# Side-chain requirements of a minibinder for a Mycobacteroides TetR/AcrR regulator

A site that mixes exposed hydrophobic groups with amides and charged side chains poses a chemical problem: a binder has to cover the former while replacing the water around the latter. The target here, a TetR/AcrR family transcriptional regulator from Mycobacteroides, presented such a surface across several helices and a loop.

Target sequence: MRIQKKLKEAALSLLSDRHIETMTVSEITECAAVSRQAFYQHFSDRDDLIAAAMIDTIQAAVFVSTDTDPARRIHRLVDVAIHSEALCRNLRPSAASERLADYFQALLRDMAEPLAQASAGEHTSACAASAGEKKHALTVFLAGGLGEIIKFAVNCSGRPGDELSVETVHQMVDHCLETLRPHARKNRTIASSSITKGRPVTHT

Starting binder sequence: MSEKEKKKKELKEVKEEFIELKKEYDKAVDRYDEEVEKNDSPEVRKKFRKEKKEFEEKFREIQKKAFRIDVD

Predicted structure:
Amino acid sequence: MRIQKKLKEAALSLLSDRHIETMTVSEITECAAVSRQAFYQHFSDRDDLIAAAMIDTIQAAVFVSTDTDPARRIHRLVDVAIHSEALCRNLRPSAASERLADYFQALLRDMAEPLAQASAGEHTSACAASAGEKKHALTVFLAGGLGEIIKFAVNCSGRPGDELSVETVHQMVDHCLETLRPHARKNRTIASSSITKGRPVTHT
Amino acid sequence: MSEKEKKKKELKEVKEEFIELKKEYDKAVDRYDEEVEKNDSPEVRKKFRKEKKEFEEKFREIQKKAFRIDVD
């Protein structure tokens, strides 16, 4: 079994039980049955290892799934974040949590880009530069809003009396995503809605 | 072939591409493990970190390709 995998599994097992700042490289390597030399051959420090392990978990949950609908992929990421609240609590504050947050924001932008592209450019290609600027702005806007919704949900899920239902969080995500849907004209949208089973949505 | 079926096939090809890249990465890690066991030096470690970063960029590009496929 690969040294990286042994280290990552050991680190996540320990992180599930206690805060990252109480964990040592020696404890991780002992748990993984590998040497400290092998650790430093693969990772620069404890936080590097733990960030890599958390990122692997997120990537597996998001990419390996067979669901390709952009909105459903975002909803899956929301579920991963909510279900990882205890691990995230044991991770914060740390350099590992900062690295994970950077990865998470980049992932949200990559997931949001196709939705922003669909919103920005379908009707006019006369000015590609303007379409590109609109796509970029909408990508950043959508990813930022989704990031804040997820952060809010994670902060609430561990507090008695402040709990949001998982369903409420997903509804907030849907409302955010609907801000990018063009207003449907009944004549054209009816044909598209019939094919996709989508409901026309409006917003102001 | 319907447009939906074309997109499902396209996604399957991207997932196969991801799996093959992961196999290539795993082989690179195995070669590195053997190399550092014989000759652990700053140069060997630096070379692998650069190679790992190149793999990470390729994984991200495949992931972005998958995100751009709308099956529904």

The 72-residue minibinder had two helices and a short C-terminal tail. Each round applied edits to the best design so far. None of the binders was made or assayed, so all structures and binding effects are computed predictions.

## The interhelical loop and second helix

In round 1, the D40N variant was predicted to perform far worse against the target than the starting design. Asp40, in the loop between the binder's helices, had hydrogen-bonded to target Gln37 and Gln41. Asparagine is similar in size but neutral, and it replaces an acceptor oxygen with a donor group. The glutamines may have needed the carboxylate, although no reliable model of the complex emerged to confirm this.

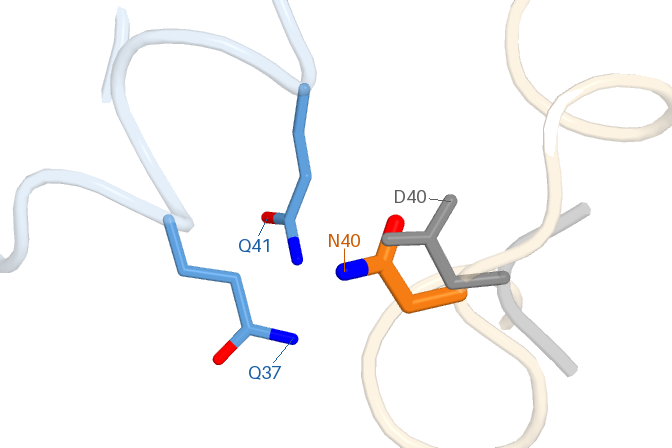
D40N beside target Gln37 and Gln41, with the old side chain in gray, the new one in orange and target residues in blue. Each close-up shows one of several predicted models, with close polar atoms joined by dashes; some don't hold up in repeat predictions, and the text doesn't count them.

Round 2 combined F48I and R60F, and predicted affinity fell sharply. On the binder's second helix, Phe48 had only grazed target Gln4, whereas Arg60 had formed a salt bridge with target Asp110. Losing that charge pair was a plausible cause, but the edits were not separated and the variant's position was uncertain.

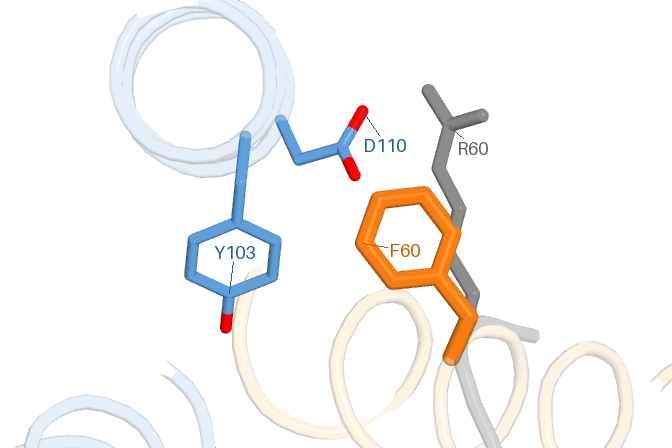
R60F, overlaid on the earlier pose, with target Tyr103 and Asp110.

F67Y, in round 3, underperformed the starting design by a wide margin in the calculations. Binder Phe67, late in the second helix, had nestled among target Val62, Arg73, Leu107, Asp110 and Met111. Tyrosine adds only a hydroxyl, yet the variant could not be placed reliably, suggesting that this largely nonpolar pocket lacked room or a partner for it.

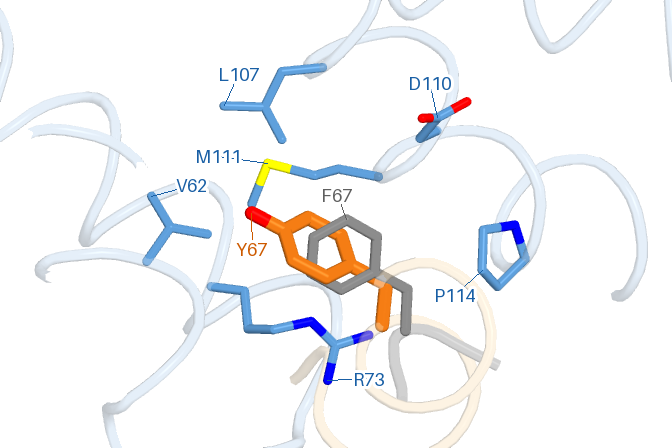
F67Y, overlaid on the earlier pose, with target Val62, Arg73, Leu107, Asp110 and Met111.

The R68H variant of round 4 was predicted to bind more strongly and became the best design so far. At the end of the binder's second helix, a salt bridge to target Glu113 gave way to histidine packing against target Pro114. The backbones of binder Ala66 and Ile69 gained hydrogen bonds to target Arg73, while some packing was lost elsewhere. The compact ring may have let this segment settle more favorably.

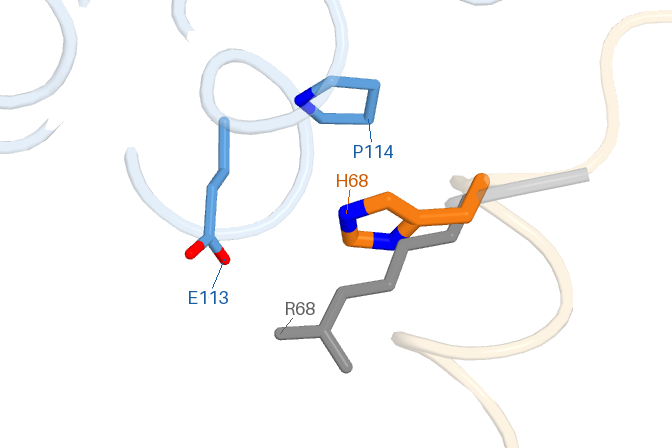
R68H with target Glu113 and Pro114.

In round 5, the sequence containing A66L and D70G bound more tightly in the model, and both edits were carried forward with R68H. Binder Leu66 kept alanine's contacts with target Phe63 and Arg73 and also reached target Val62. In the binder's tail, Gly70 largely gave up the aspartate's packing against target Asp69 and Pro70. Target Thr68 lost contacts with binder Val71 and Asp72 but gained binder Lys7 and Leu11. Added hydrophobic burial, a more flexible tail or both could have been responsible.

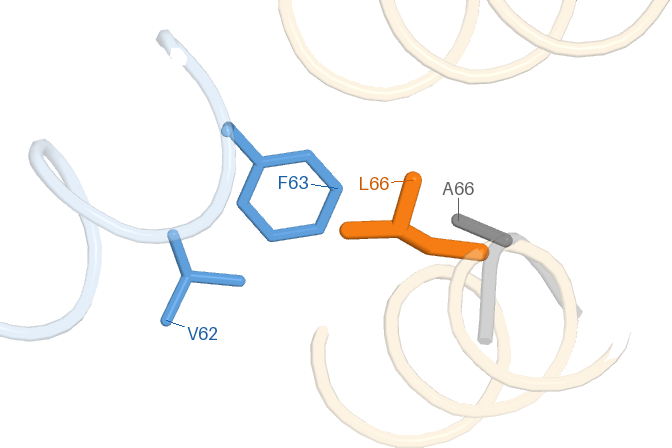
A66L with target Val62 and Phe63.

## The two helical faces and the tail

With F18V and K64Y in round 6, predicted engagement weakened greatly, leaving no dependable bound arrangement. Phe18, on the binder's first helix, had rested against target Gln59 and Phe63, and binder Lys64 against target Asp110. Valine may have been too short to cover Phe63, or tyrosine a poor substitute for a positive charge beside an acid.

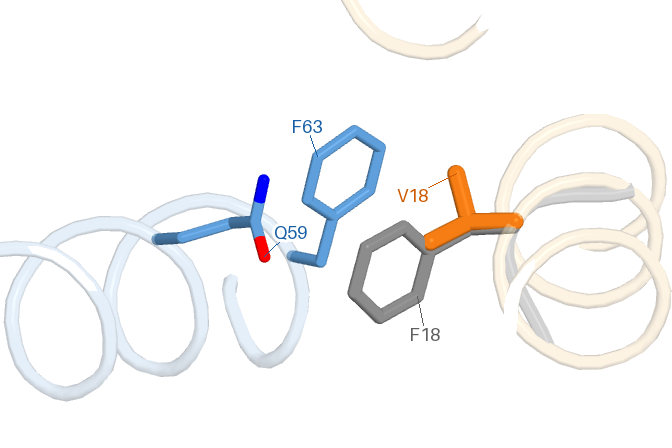
F18V, overlaid on the earlier pose, with target Gln59 and Phe63.

Round 7 paired D26M with R45N, and the variant was computed to perform far worse than the best design so far. Binder Asp26 had lain against target Arg2, while binder Arg45 had hydrogen-bonded to the backbone of target Tyr40 and packed against target Gln41. Both charges were removed, and asparagine lacks arginine's reach. The complex was unresolved, and either edit could have been the cause.

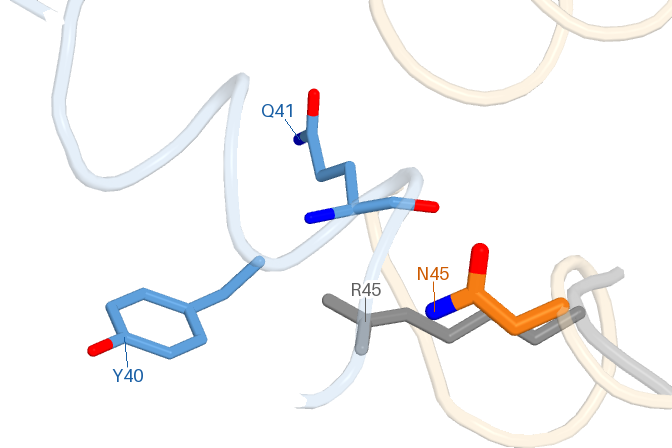
R45N, overlaid on the earlier pose, with target Tyr40 and Gln41.

In round 8, L11F decreased predicted affinity. The new ring on the binder's first helix still touched target Thr66 and Thr68 and added Ser65. However, binder Lys15 lost its hydrogen bond to that serine's backbone, and binder Ile69 left target Thr68. The extra bulk appeared to disturb its neighbors.

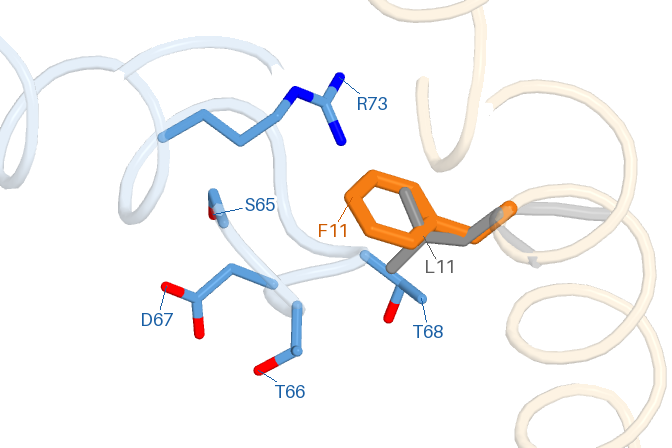
L11F with target Ser65, Thr66 and Thr68.

F59T and V71M, in round 9, roughly matched the best design so far in predicted binding and were not retained. Binder Thr59 packed against target Gln59, which phenylalanine had only brushed, and binder Met71 met the same target residues as valine: Pro70, Pro114 and Leu115. Binder Gln63 lost its hydrogen bond to target Asp110, so small gains and losses may have canceled.

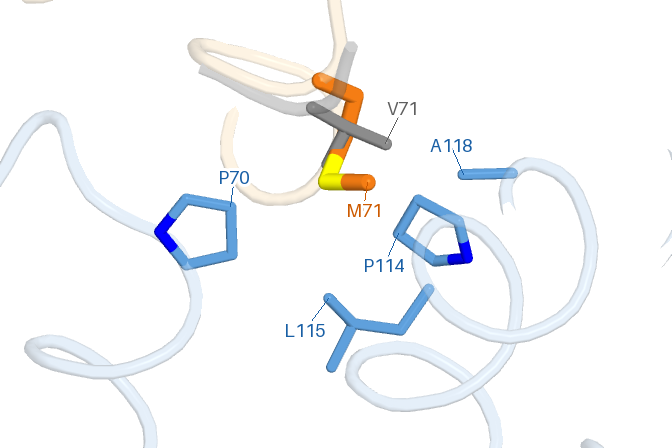
V71M with target Pro70, Pro114, Leu115 and Ala118.

The round 10 variant, K64R with I69Q, was expected to bind less strongly. Binder Arg64 formed salt bridges with target Asp110 and Glu113, but binder Gln69 lost isoleucine's packing against target Thr68 and its backbone hydrogen bond to target Arg73. Among other shifts, binder His68 left target Pro114. The new charge pairs apparently did not compensate for a loosened tail.

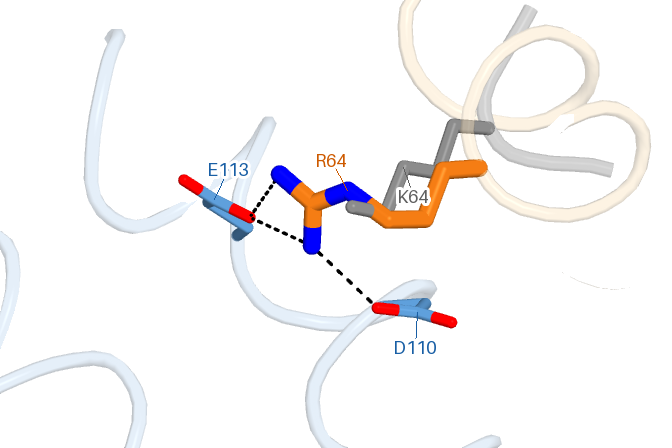
K64R with target Asp110 and Glu113.

## The target's N terminus and Thr68 loop

In round 11, the sequence containing D26S was modelled as binding far more loosely, with no trustworthy placement. This single edit showed that Asp26, on the binder's first helix, mattered in itself. Although it had simply packed against target Arg2, its negative charge probably complemented the arginine in a way serine could not.

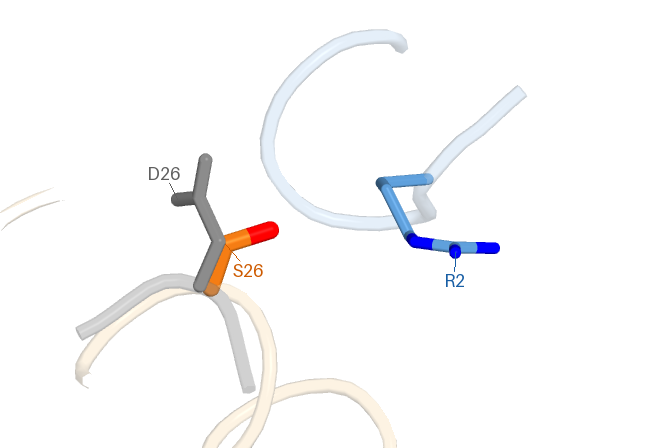
D26S with target Arg2.

With K7I in round 12, predicted engagement remained about steady, and the edit was left out. Isoleucine, early in the binder's first helix, touched target Thr68 as lysine had. Binder Lys8 gained a contact with that threonine, while losses included the backbone hydrogen bond between binder Phe67 and target Arg73. These shifts had no evident net cost.

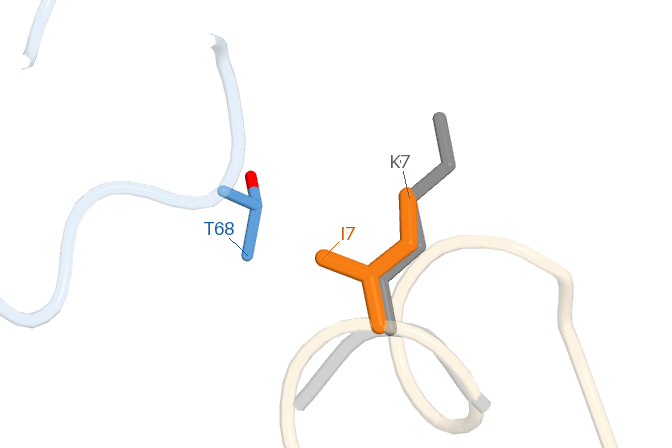
K7I with target Thr68.

In round 13, the I69Y variant was predicted to perform far worse than the best design so far. Binder Ile69 had packed against target Thr68 while its backbone bonded to target Arg73. A large aromatic ring may not have fitted there, although the modelled complex was too uncertain to show a clash.

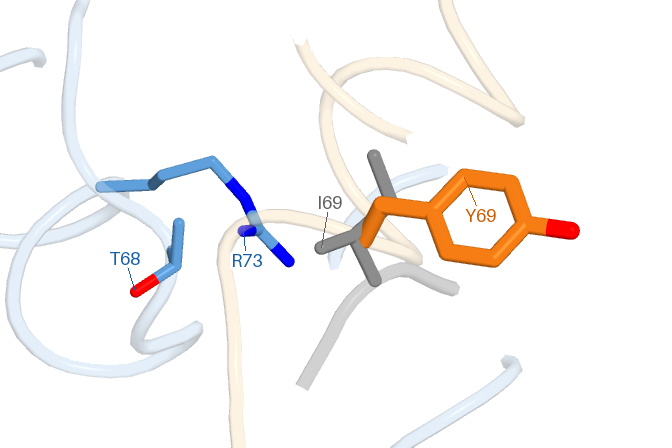
I69Y, overlaid on the earlier pose, with target Thr68 and Arg73.

K7N, in round 14, approximately maintained computed affinity and was not adopted. Binder Asn7 still touched target Thr68, and other contacts were unchanged. Charged, hydrophobic and neutral polar side chains had thus served about equally here.

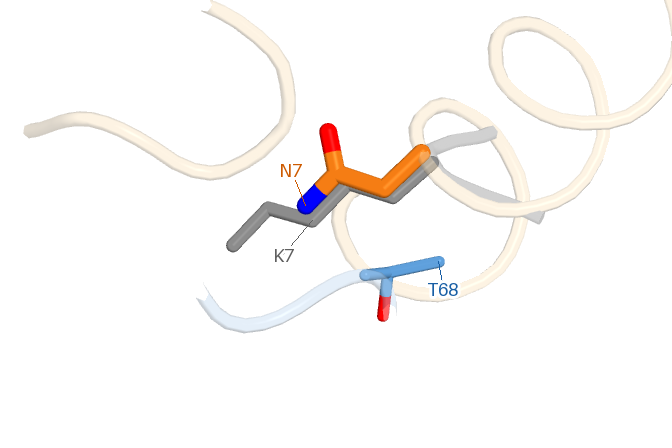
K7N with target Thr68.

Round 15 combined D26Q and Q63Y, which fell far short of the best design so far in the predictions and gave no credible complex. Glutamine removed the negative charge beside target Arg2. Tyrosine replaced binder Gln63, which had packed against target Phe63 and Leu107 and hydrogen-bonded to target Asp110. Given D26S, losing the aspartate could have sufficed, so the tyrosine's own effect remained unknown.

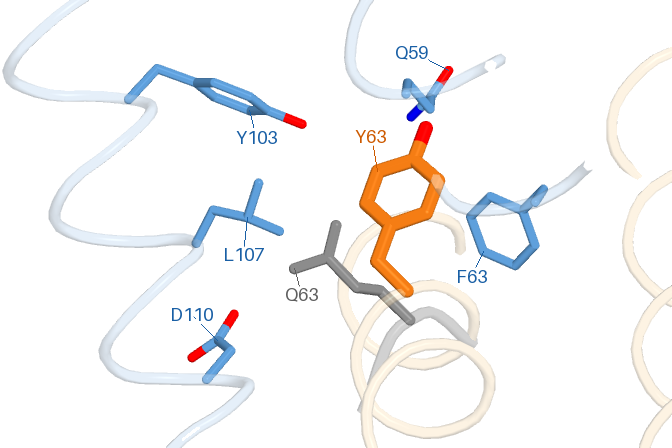
Q63Y, overlaid on the earlier pose, with target Phe63, Tyr103, Leu107 and Asp110.

The I69S variant of round 16 was predicted to bind less strongly. Binder Ser69 kept the backbone bond to target Arg73 but no longer packed against target Thr68. Binder Lys7 and Leu11 also left that threonine, and binder His68 left target Pro114, though some contacts formed elsewhere. Together with the glutamine and tyrosine variants, this suggested that the position needed a medium-sized hydrophobic side chain.

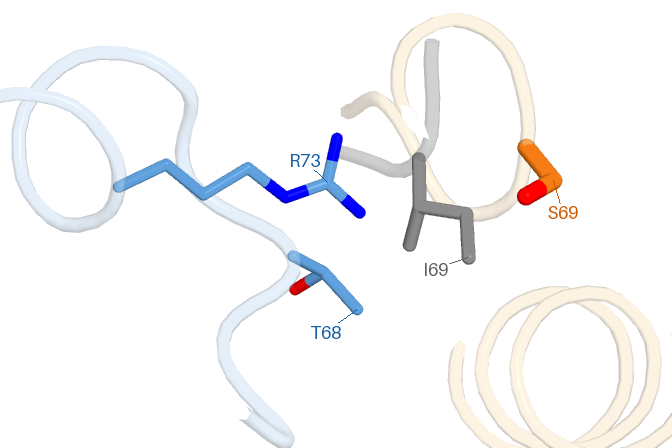
I69S with target Thr68 and Arg73.

## The target's Gln41 and His42 patch

With Y32Q in round 17, predicted engagement weakened. Tyr32, on the binder's first helix, had hydrogen-bonded to the backbone of target Gln41 and leaned against target His42, whereas glutamine made no persistent contact. Target Gln41 also lost its hydrogen bond with binder Asp40 and its packing with binder Arg45. The tyrosine's rigid ring and long reach may have organized this patch.

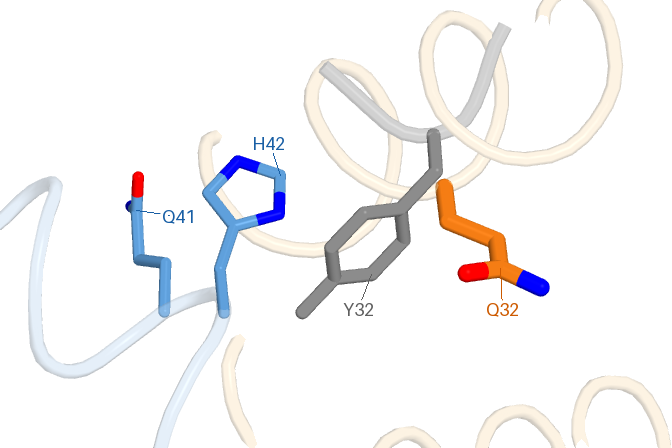
Y32Q with target Gln41 and His42.

## The whole interface

The best design overall carried A66L, R68H and D70G, and its predicted binding was far better than that of the starting design, with a confidently modelled interface.

Final binder sequence: MSEKEKKKKELKEVKEEFIELKKEYDKAVDRYDEEVEKNDSPEVRKKFRKEKKEFEEKFREIQKKLFHIGVD

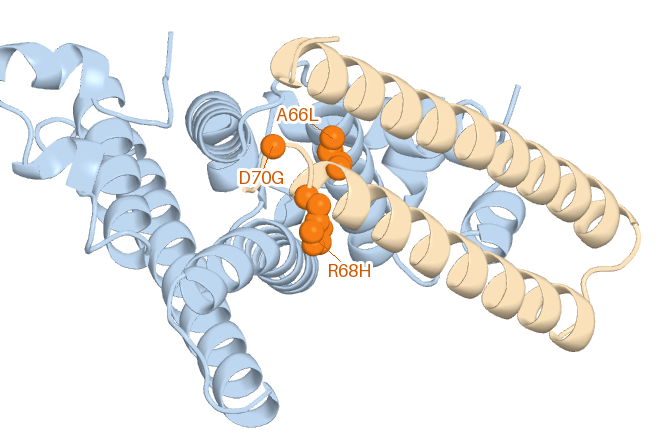
The final complex, with the target in pale blue, the binder in pale orange and the side chains that differ from the start as orange spheres.

At the target's hydrophobic surface, the predictions favored closely fitting binder side chains: Phe67 in the pocket, Ile69 against target Thr68, and His68 rather than arginine beside target Pro114. Binder Leu66 and Gly70 were favored as a pair. At the polar end, they favored acidic binder Asp26 and Asp40, facing target Arg2 and Gln41 respectively, and the hydrogen-bonding aromatic Tyr32. Binder Phe18, Arg45, Arg60, Gln63 and Lys64 may also matter, but were changed only in paired edits.

Binder position 7 tolerated varied chemistry, and positions 59 and 71 tolerated a joint change. The predictions disfavored neutralizing either of the two aspartates, adding a hydroxyl at binder position 67, placing aromatic bulk at 11 or 69, and making 69 polar. Extra salt bridges were no guarantee of stronger predicted binding when nearby packing and backbone hydrogen bonds were lost.